Varying an antibody against a DUF6455 domain-containing protein

The surface this antibody covers on its target, a DUF6455 domain-containing protein, consists of helical stretches and a short, histidine-bearing loop. It mixes hydrophobic side chains with positively charged arginines.

Target sequence: MGIVERVGMRLERQSHLMSVMMERLGVDQERAGQEQLGLGLARAVRSCMFCHHSAECEEWLSAHGERQPEAGPEFCGNRRFFGAHS

The binder is an Fv, a pair of heavy-chain and light-chain variable domains.

Starting design: VH: QVQLQQSGPRLVRPSQTLSLTCAISGDSVSSKYHGWSWIRQSPSRGLEWLGRTTLGFFGVNDYAVSVKSRITVNPDTSRNQFTLQLNSVTPEDTALYYCARMLIGHSDSSAGYFDYWGQGTLVTVSS VL: QSALTQPASVSGSPGQSITISCTGTSSDVRDDMAVNWYQQHPDKAPKVLLEENSKRPSGVSSRFSGSKSGNTASLTISGLQAEDQADYHCSSVDSDGLPVFGGGTKLTVL

All structures and binding effects described here are computed predictions, not measurements. Residues are numbered sequentially along each chain, without an antibody numbering scheme. Each step compares a variant with the parent, the best design up to that point.

Q: Heavy-chain L103, in the CDR-H3 loop, rests against target I3 and V7. What is the verdict on L103->V?

A: Neutral in the prediction, so the parent stays. The shorter valine keeps I3 but loses V7, and light-chain R30 no longer lies against target H53. Neither lost contact seems to count for much.

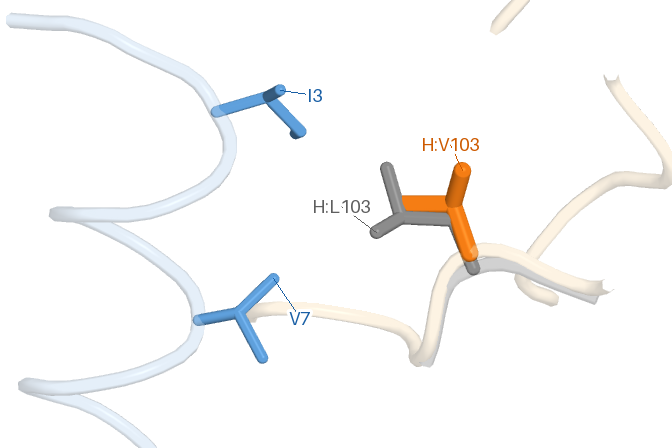
Heavy-chain L103->V with target I3 and V7, showing the old side chain in gray, the new in orange and target residues in blue. The close-ups each come from a single predicted structure, whose polar contacts are dashed; a bond that most other predictions lack is treated as absent in the text.

Q: Heavy-chain N61, in CDR-H2, makes a backbone hydrogen bond to target R46. How does N61->D change affinity?

A: Predicted affinity is about the same, and the parent is kept. Aspartate makes no lasting target contact. Putting a negative charge near an arginine does not guarantee a salt bridge.

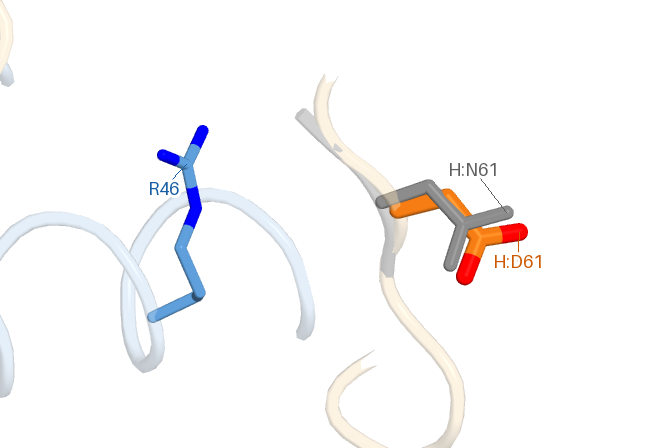
Heavy-chain N61->D with target R46.

Q: Heavy-chain I104, in CDR-H3, contacts target V7 and F50. Does I104->L improve recognition?

A: Yes, predicted recognition improves, and this variant becomes the parent. Leucine keeps only F50, while light-chain R30 and V93 lose packing against the target's histidine loop. These contacts do not explain the gain. Possibly leucine, which branches farther from the backbone, fits more comfortably.

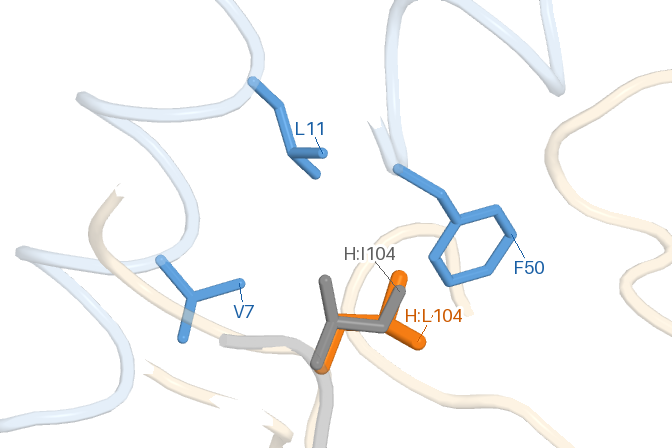
Heavy-chain I104->L with target V7, L11 and F50.

Q: Heavy-chain H106, in CDR-H3, now lies against target I3, R6 and V7. Would the H106->V variant outcompete the parent?

A: Plausibly not; they are modelled as evenly matched, and histidine stays. Valine retains R6 and V7, suggesting that a small hydrophobic group can do similar work in this parent.

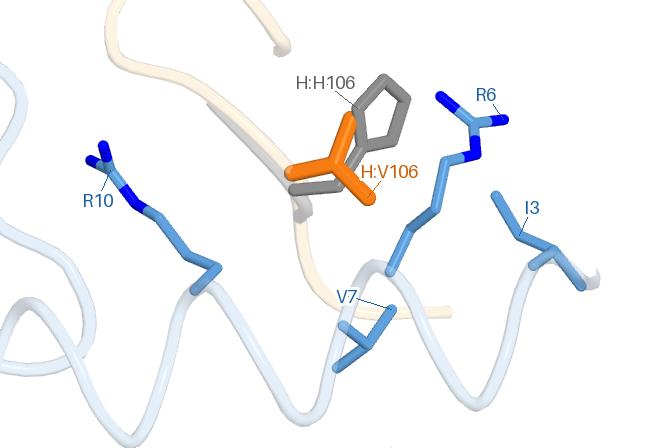
Heavy-chain H106->V with target I3, R6, V7 and R10.

Q: Heavy-chain D108, in CDR-H3, forms a salt bridge with target R10, nestles against H52, H53 and S54, and hydrogen-bonds to H52, S54 and A55. What is the verdict on D108->M?

A: Strongly detrimental in the prediction, so aspartate stays. The variant cannot be placed reliably on the target. Methionine has neither the charge to pair with arginine nor the oxygens to accept hydrogen bonds at the start of a helix, so it probably removes an anchor.

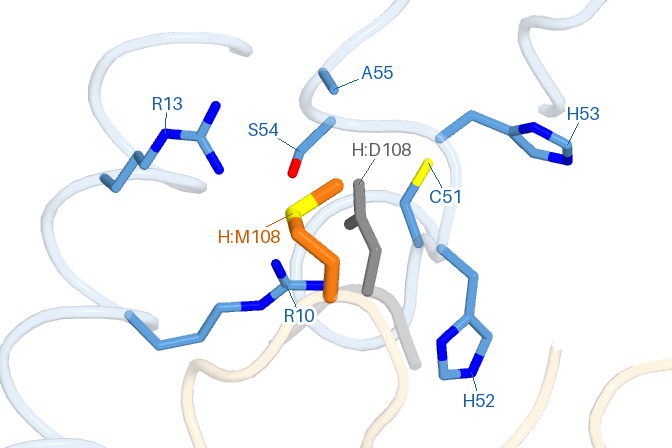
Heavy-chain D108->M, laid onto the parent's pose, with target R10, R13 and C51 through A55.

Q: Heavy-chain H106 still touches target I3, R6 and V7. How does H106->D change affinity?

A: It is expected to leave affinity about level, and the parent stands. Aspartate keeps those neighbors and adds a salt bridge to R6. Light-chain R30 and V93 regain their packing against the histidine loop, while heavy-chain L103 loses target V7. The new charge pair may only repay the cost of shedding water.

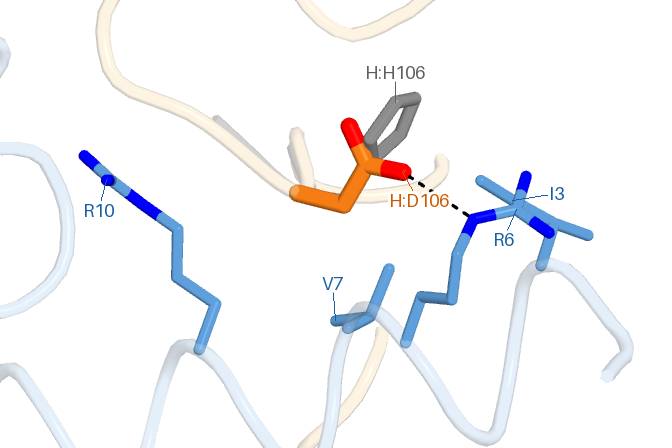
Heavy-chain H106->D with target I3, R6, V7 and R10.

Q: Light-chain M33, in CDR-L1, leans on target H52. Does M33->Y improve recognition?

A: Yes, modelled recognition improves, and the substitution is carried forward. Tyrosine also meets H52, and hydrogen bonds appear between heavy-chain H106 and target R6, and between the backbone of heavy-chain S107 and target R10. A rigid aromatic ring may suit histidine better than flexible methionine does, helping CDR-H3 settle too.

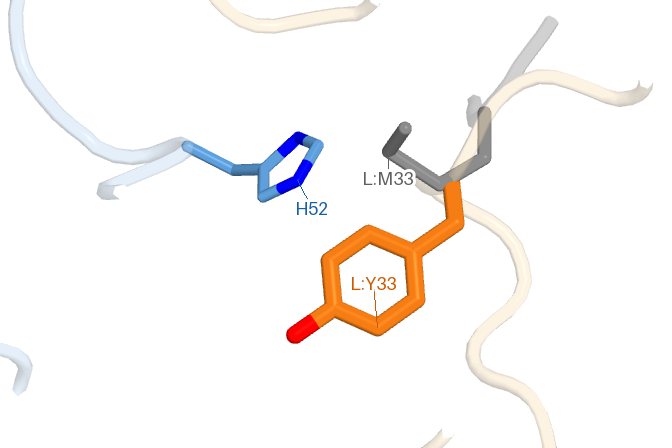
Light-chain M33->Y with target H52.

Q: Light-chain L98, in CDR-L3, has no consistent target contact. Would the L98->Y variant outcompete the parent?

A: Plausibly not; the prediction is roughly a tie, and leucine remains. Tyrosine only grazes target R46, and heavy-chain H106 loses its hydrogen bond to target R6. The larger ring seems to find little to hold.

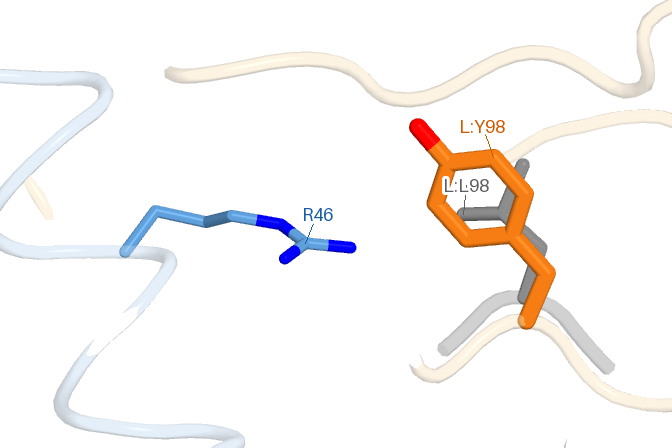
Light-chain L98->Y with target R46.

Q: Heavy-chain S110, in CDR-H3, just brushes target H52. What is the verdict on S110->K?

A: The predicted effect is severely detrimental, and serine is retained. No dependable bound arrangement emerges. A long, positive lysine might crowd the loop carrying heavy-chain D108 or be repelled by the target's arginines.

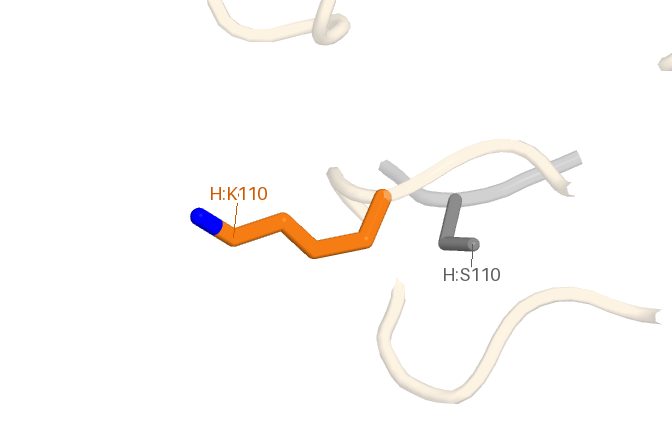
Heavy-chain S110->K, with no target residue close enough to draw.

Q: Light-chain E51, in the framework, makes glancing contact with target I3. How does E51->Y change affinity?

A: It lowers predicted affinity sharply, so the parent stays. Tyrosine does settle against I3, but the backbone bond from heavy-chain S107 to target R10 disappears. The bulky ring may disturb CDR-H3, and losing a negative charge near this arginine-rich surface may also hurt.

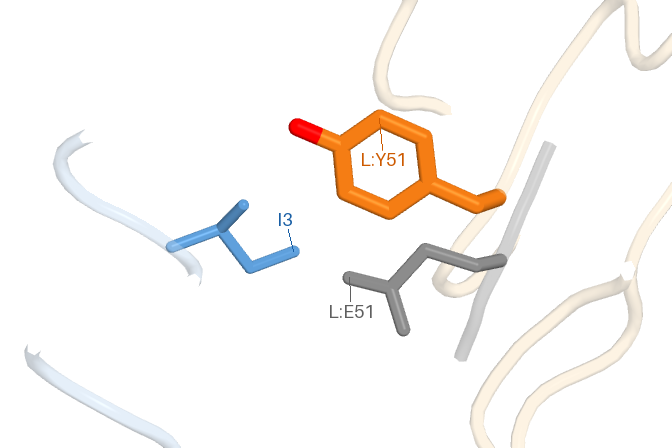
Light-chain E51->Y with target I3.

Q: Heavy-chain H106 now hydrogen-bonds to target R6 as well as touching I3, R6 and V7. Does H106->D improve recognition in this parent?

A: No, predicted recognition worsens, and histidine is kept. Aspartate again forms the R6 salt bridge, but heavy-chain Y113 loses contact with target I3. The same substitution was neutral before light-chain Y33 arrived. With its own hydrogen bond in place, histidine apparently costs more to replace.

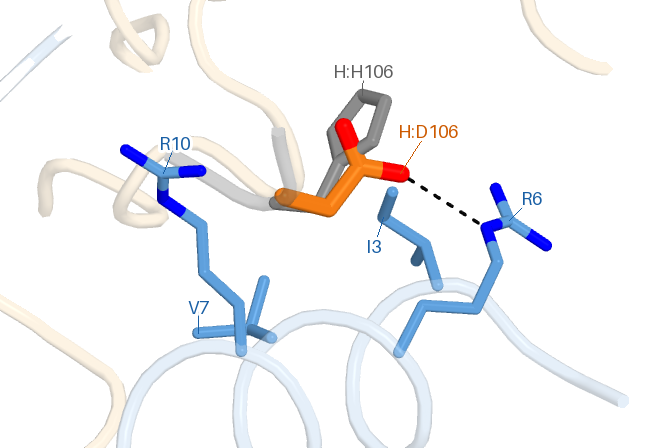
Heavy-chain H106->D with target I3, R6, V7 and R10.

Q: Light-chain V35, in CDR-L1, makes no sustained contact with the target. Would the V35->F variant outcompete the parent?

A: Plausibly not; their computed binding is similar, and valine stays. Phenylalanine does not engage the target either, and the hydrogen bond from heavy-chain H106 to target R6 drops out. That bond alone thus seems unlikely to explain the previous step.

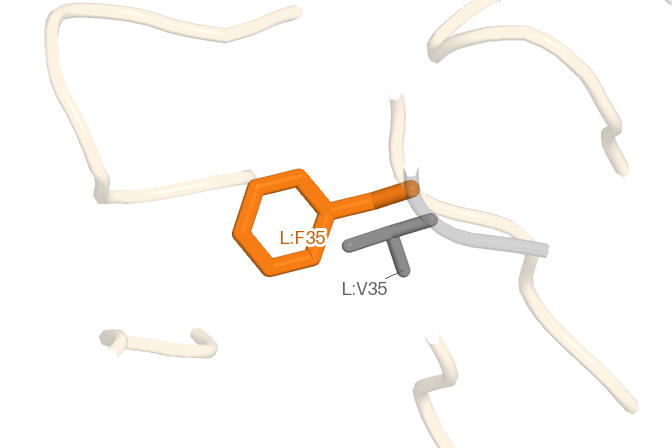
Light-chain V35->F, with no target residue close enough to draw.

Q: Heavy-chain R52, in CDR-H2, sits against target F50. What is the verdict on R52->M?

A: Neutral as modelled, leaving the parent in place. Methionine preserves the F50 contact, which suggests that it needs no charge. Hydrogen bonds from heavy-chain S107 to target R10 and from light-chain R30 to target H53 vanish without an evident net cost.

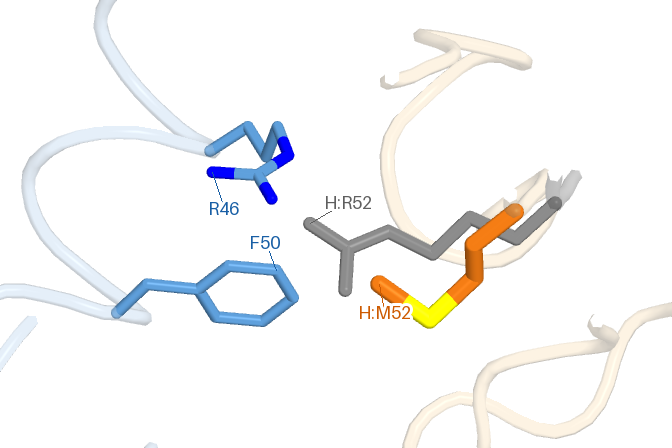
Heavy-chain R52->M with target R46 and F50.

Q: Heavy-chain Y113, in CDR-H3, presses against target I3. How does Y113->V change affinity?

A: It is predicted to lower affinity, so tyrosine remains. Valine loses touch with the target. Light-chain Y33 gains a hydrogen bond to target H52, but heavy-chain S107 and D108 lose their backbone bonds to target R10 and H52, respectively. The ring may both cover I3 and brace its own loop.

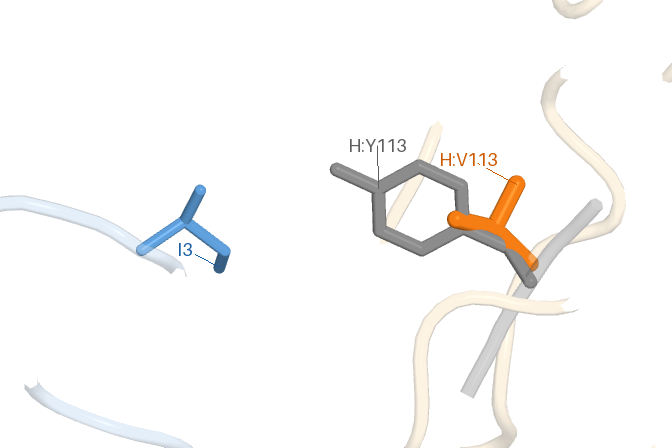
Heavy-chain Y113->V with target I3.

Q: Heavy-chain G35, in CDR-H1, has no side chain and no stable target contact. Does G35->L improve recognition?

A: Yes, computed recognition improves, making this the new parent. Leucine reaches target L11 and M49, and the antibody shifts on the surface. Heavy-chain Y33 moves from target V4, V7 and G8 to M9 and E12, while heavy-chain F57 picks up target Q14. Leucine probably fills a hydrophobic gap, though the shift may contribute too.

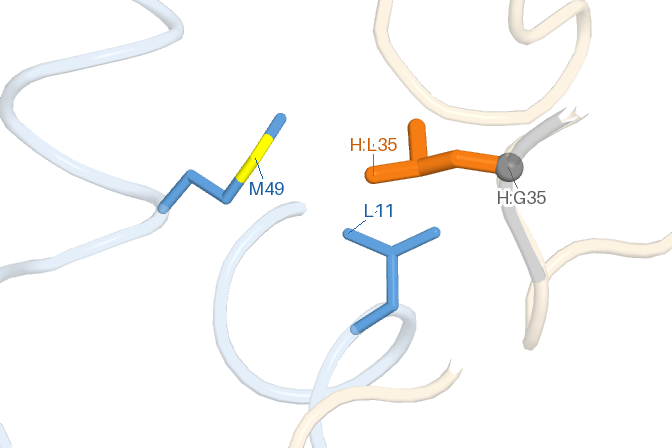
Heavy-chain G35->L with target L11 and M49, the old binder laid onto the new pose.

Q: Heavy-chain A111, in CDR-H3, lightly touches target F50. Would the A111->S variant outcompete the parent?

A: Plausibly not; they are predicted to be on a par, and alanine is kept. Serine makes the same faint contact, while heavy-chain Y33 regains target G8. The added hydroxyl seems to be tolerated without finding a partner on the target.

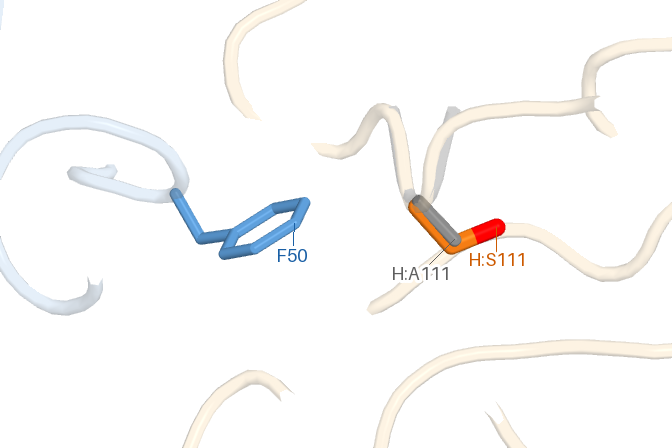
Heavy-chain A111->S with target F50.

Q: In the shifted pose, heavy-chain L103 rests on target G8. What is the verdict on L103->T?

A: The expected effect is neutral, and the parent is unchanged. Threonine only skims G8. Together with the earlier valine result, this suggests that the position does not need a large hydrophobic side chain.

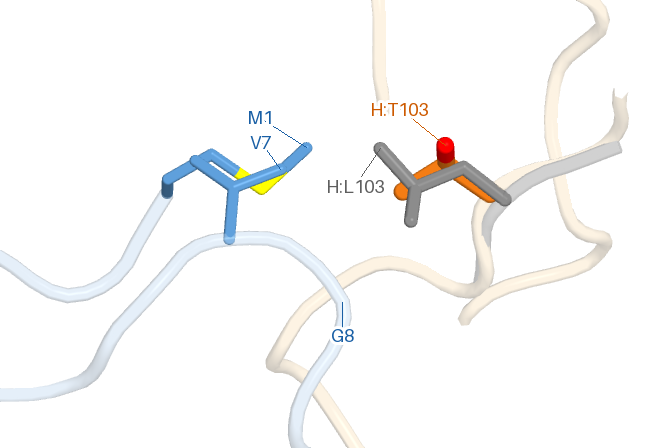
Heavy-chain L103->T with target M1, V7 and G8.

Q: Heavy-chain L104 now sits among target R10, L11, M49 and F50. How does L104->V change affinity?

A: Predicted affinity falls, so leucine stays. Valine keeps R10 and M49 but loses L11 and F50, and heavy-chain S107 loses its backbone bond to target R10. Both valine and isoleucine branch next to the backbone and trail leucine, so shape probably matters along with reach.

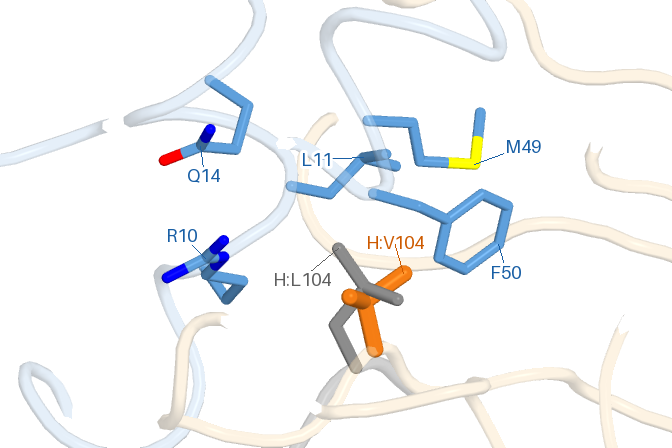
Heavy-chain L104->V with target R10, L11, Q14, M49 and F50.

The best design overall combines heavy-chain G35->L + I104->L with light-chain M33->Y. It is predicted to bind far better than the starting design, and its interface is modelled with confidence.

Final design: VH: QVQLQQSGPRLVRPSQTLSLTCAISGDSVSSKYHLWSWIRQSPSRGLEWLGRTTLGFFGVNDYAVSVKSRITVNPDTSRNQFTLQLNSVTPEDTALYYCARMLLGHSDSSAGYFDYWGQGTLVTVSS VL: QSALTQPASVSGSPGQSITISCTGTSSDVRDDYAVNWYQQHPDKAPKVLLEENSKRPSGVSSRFSGSKSGNTASLTISGLQAEDQADYHCSSVDSDGLPVFGGGTKLTVL

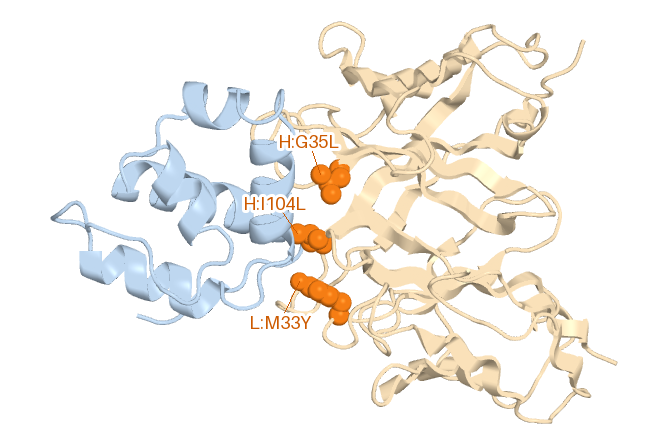
The whole final complex, with the target in pale blue, the binder in pale orange and side chains that differ from the start as orange spheres.

What does this target want from a binder? The predictions favor hydrophobic cover over target L11, M49 and F50, with leucines at heavy-chain 35 and 104. They favor tyrosine at light-chain 33, which in the final model lies against target F50 and H52 and hydrogen-bonds to the F50 backbone. They also favor aspartate at heavy-chain 108, pairing with target R10 and hydrogen-bonding to S54.

Heavy-chain F57, F58 and V60 extend the hydrophobic contact along the target's helices, and heavy-chain D62 forms a salt bridge with target R46, although no step tests these positions. Heavy-chain 52, 61, 103 and 111 and light-chain 35 and 98 tolerate the substitutions tried without predicted benefit.

The predictions argue most strongly against methionine at heavy-chain 108, lysine at heavy-chain 110 and tyrosine at light-chain 51. They also disfavor shrinking heavy-chain L104 or Y113 to valine, and aspartate at heavy-chain 106 once light-chain Y33 is present. Overall, they favor well-fitted nonpolar and aromatic side chains at the center, with the acidic CDR-H3 anchor and its surroundings preserved.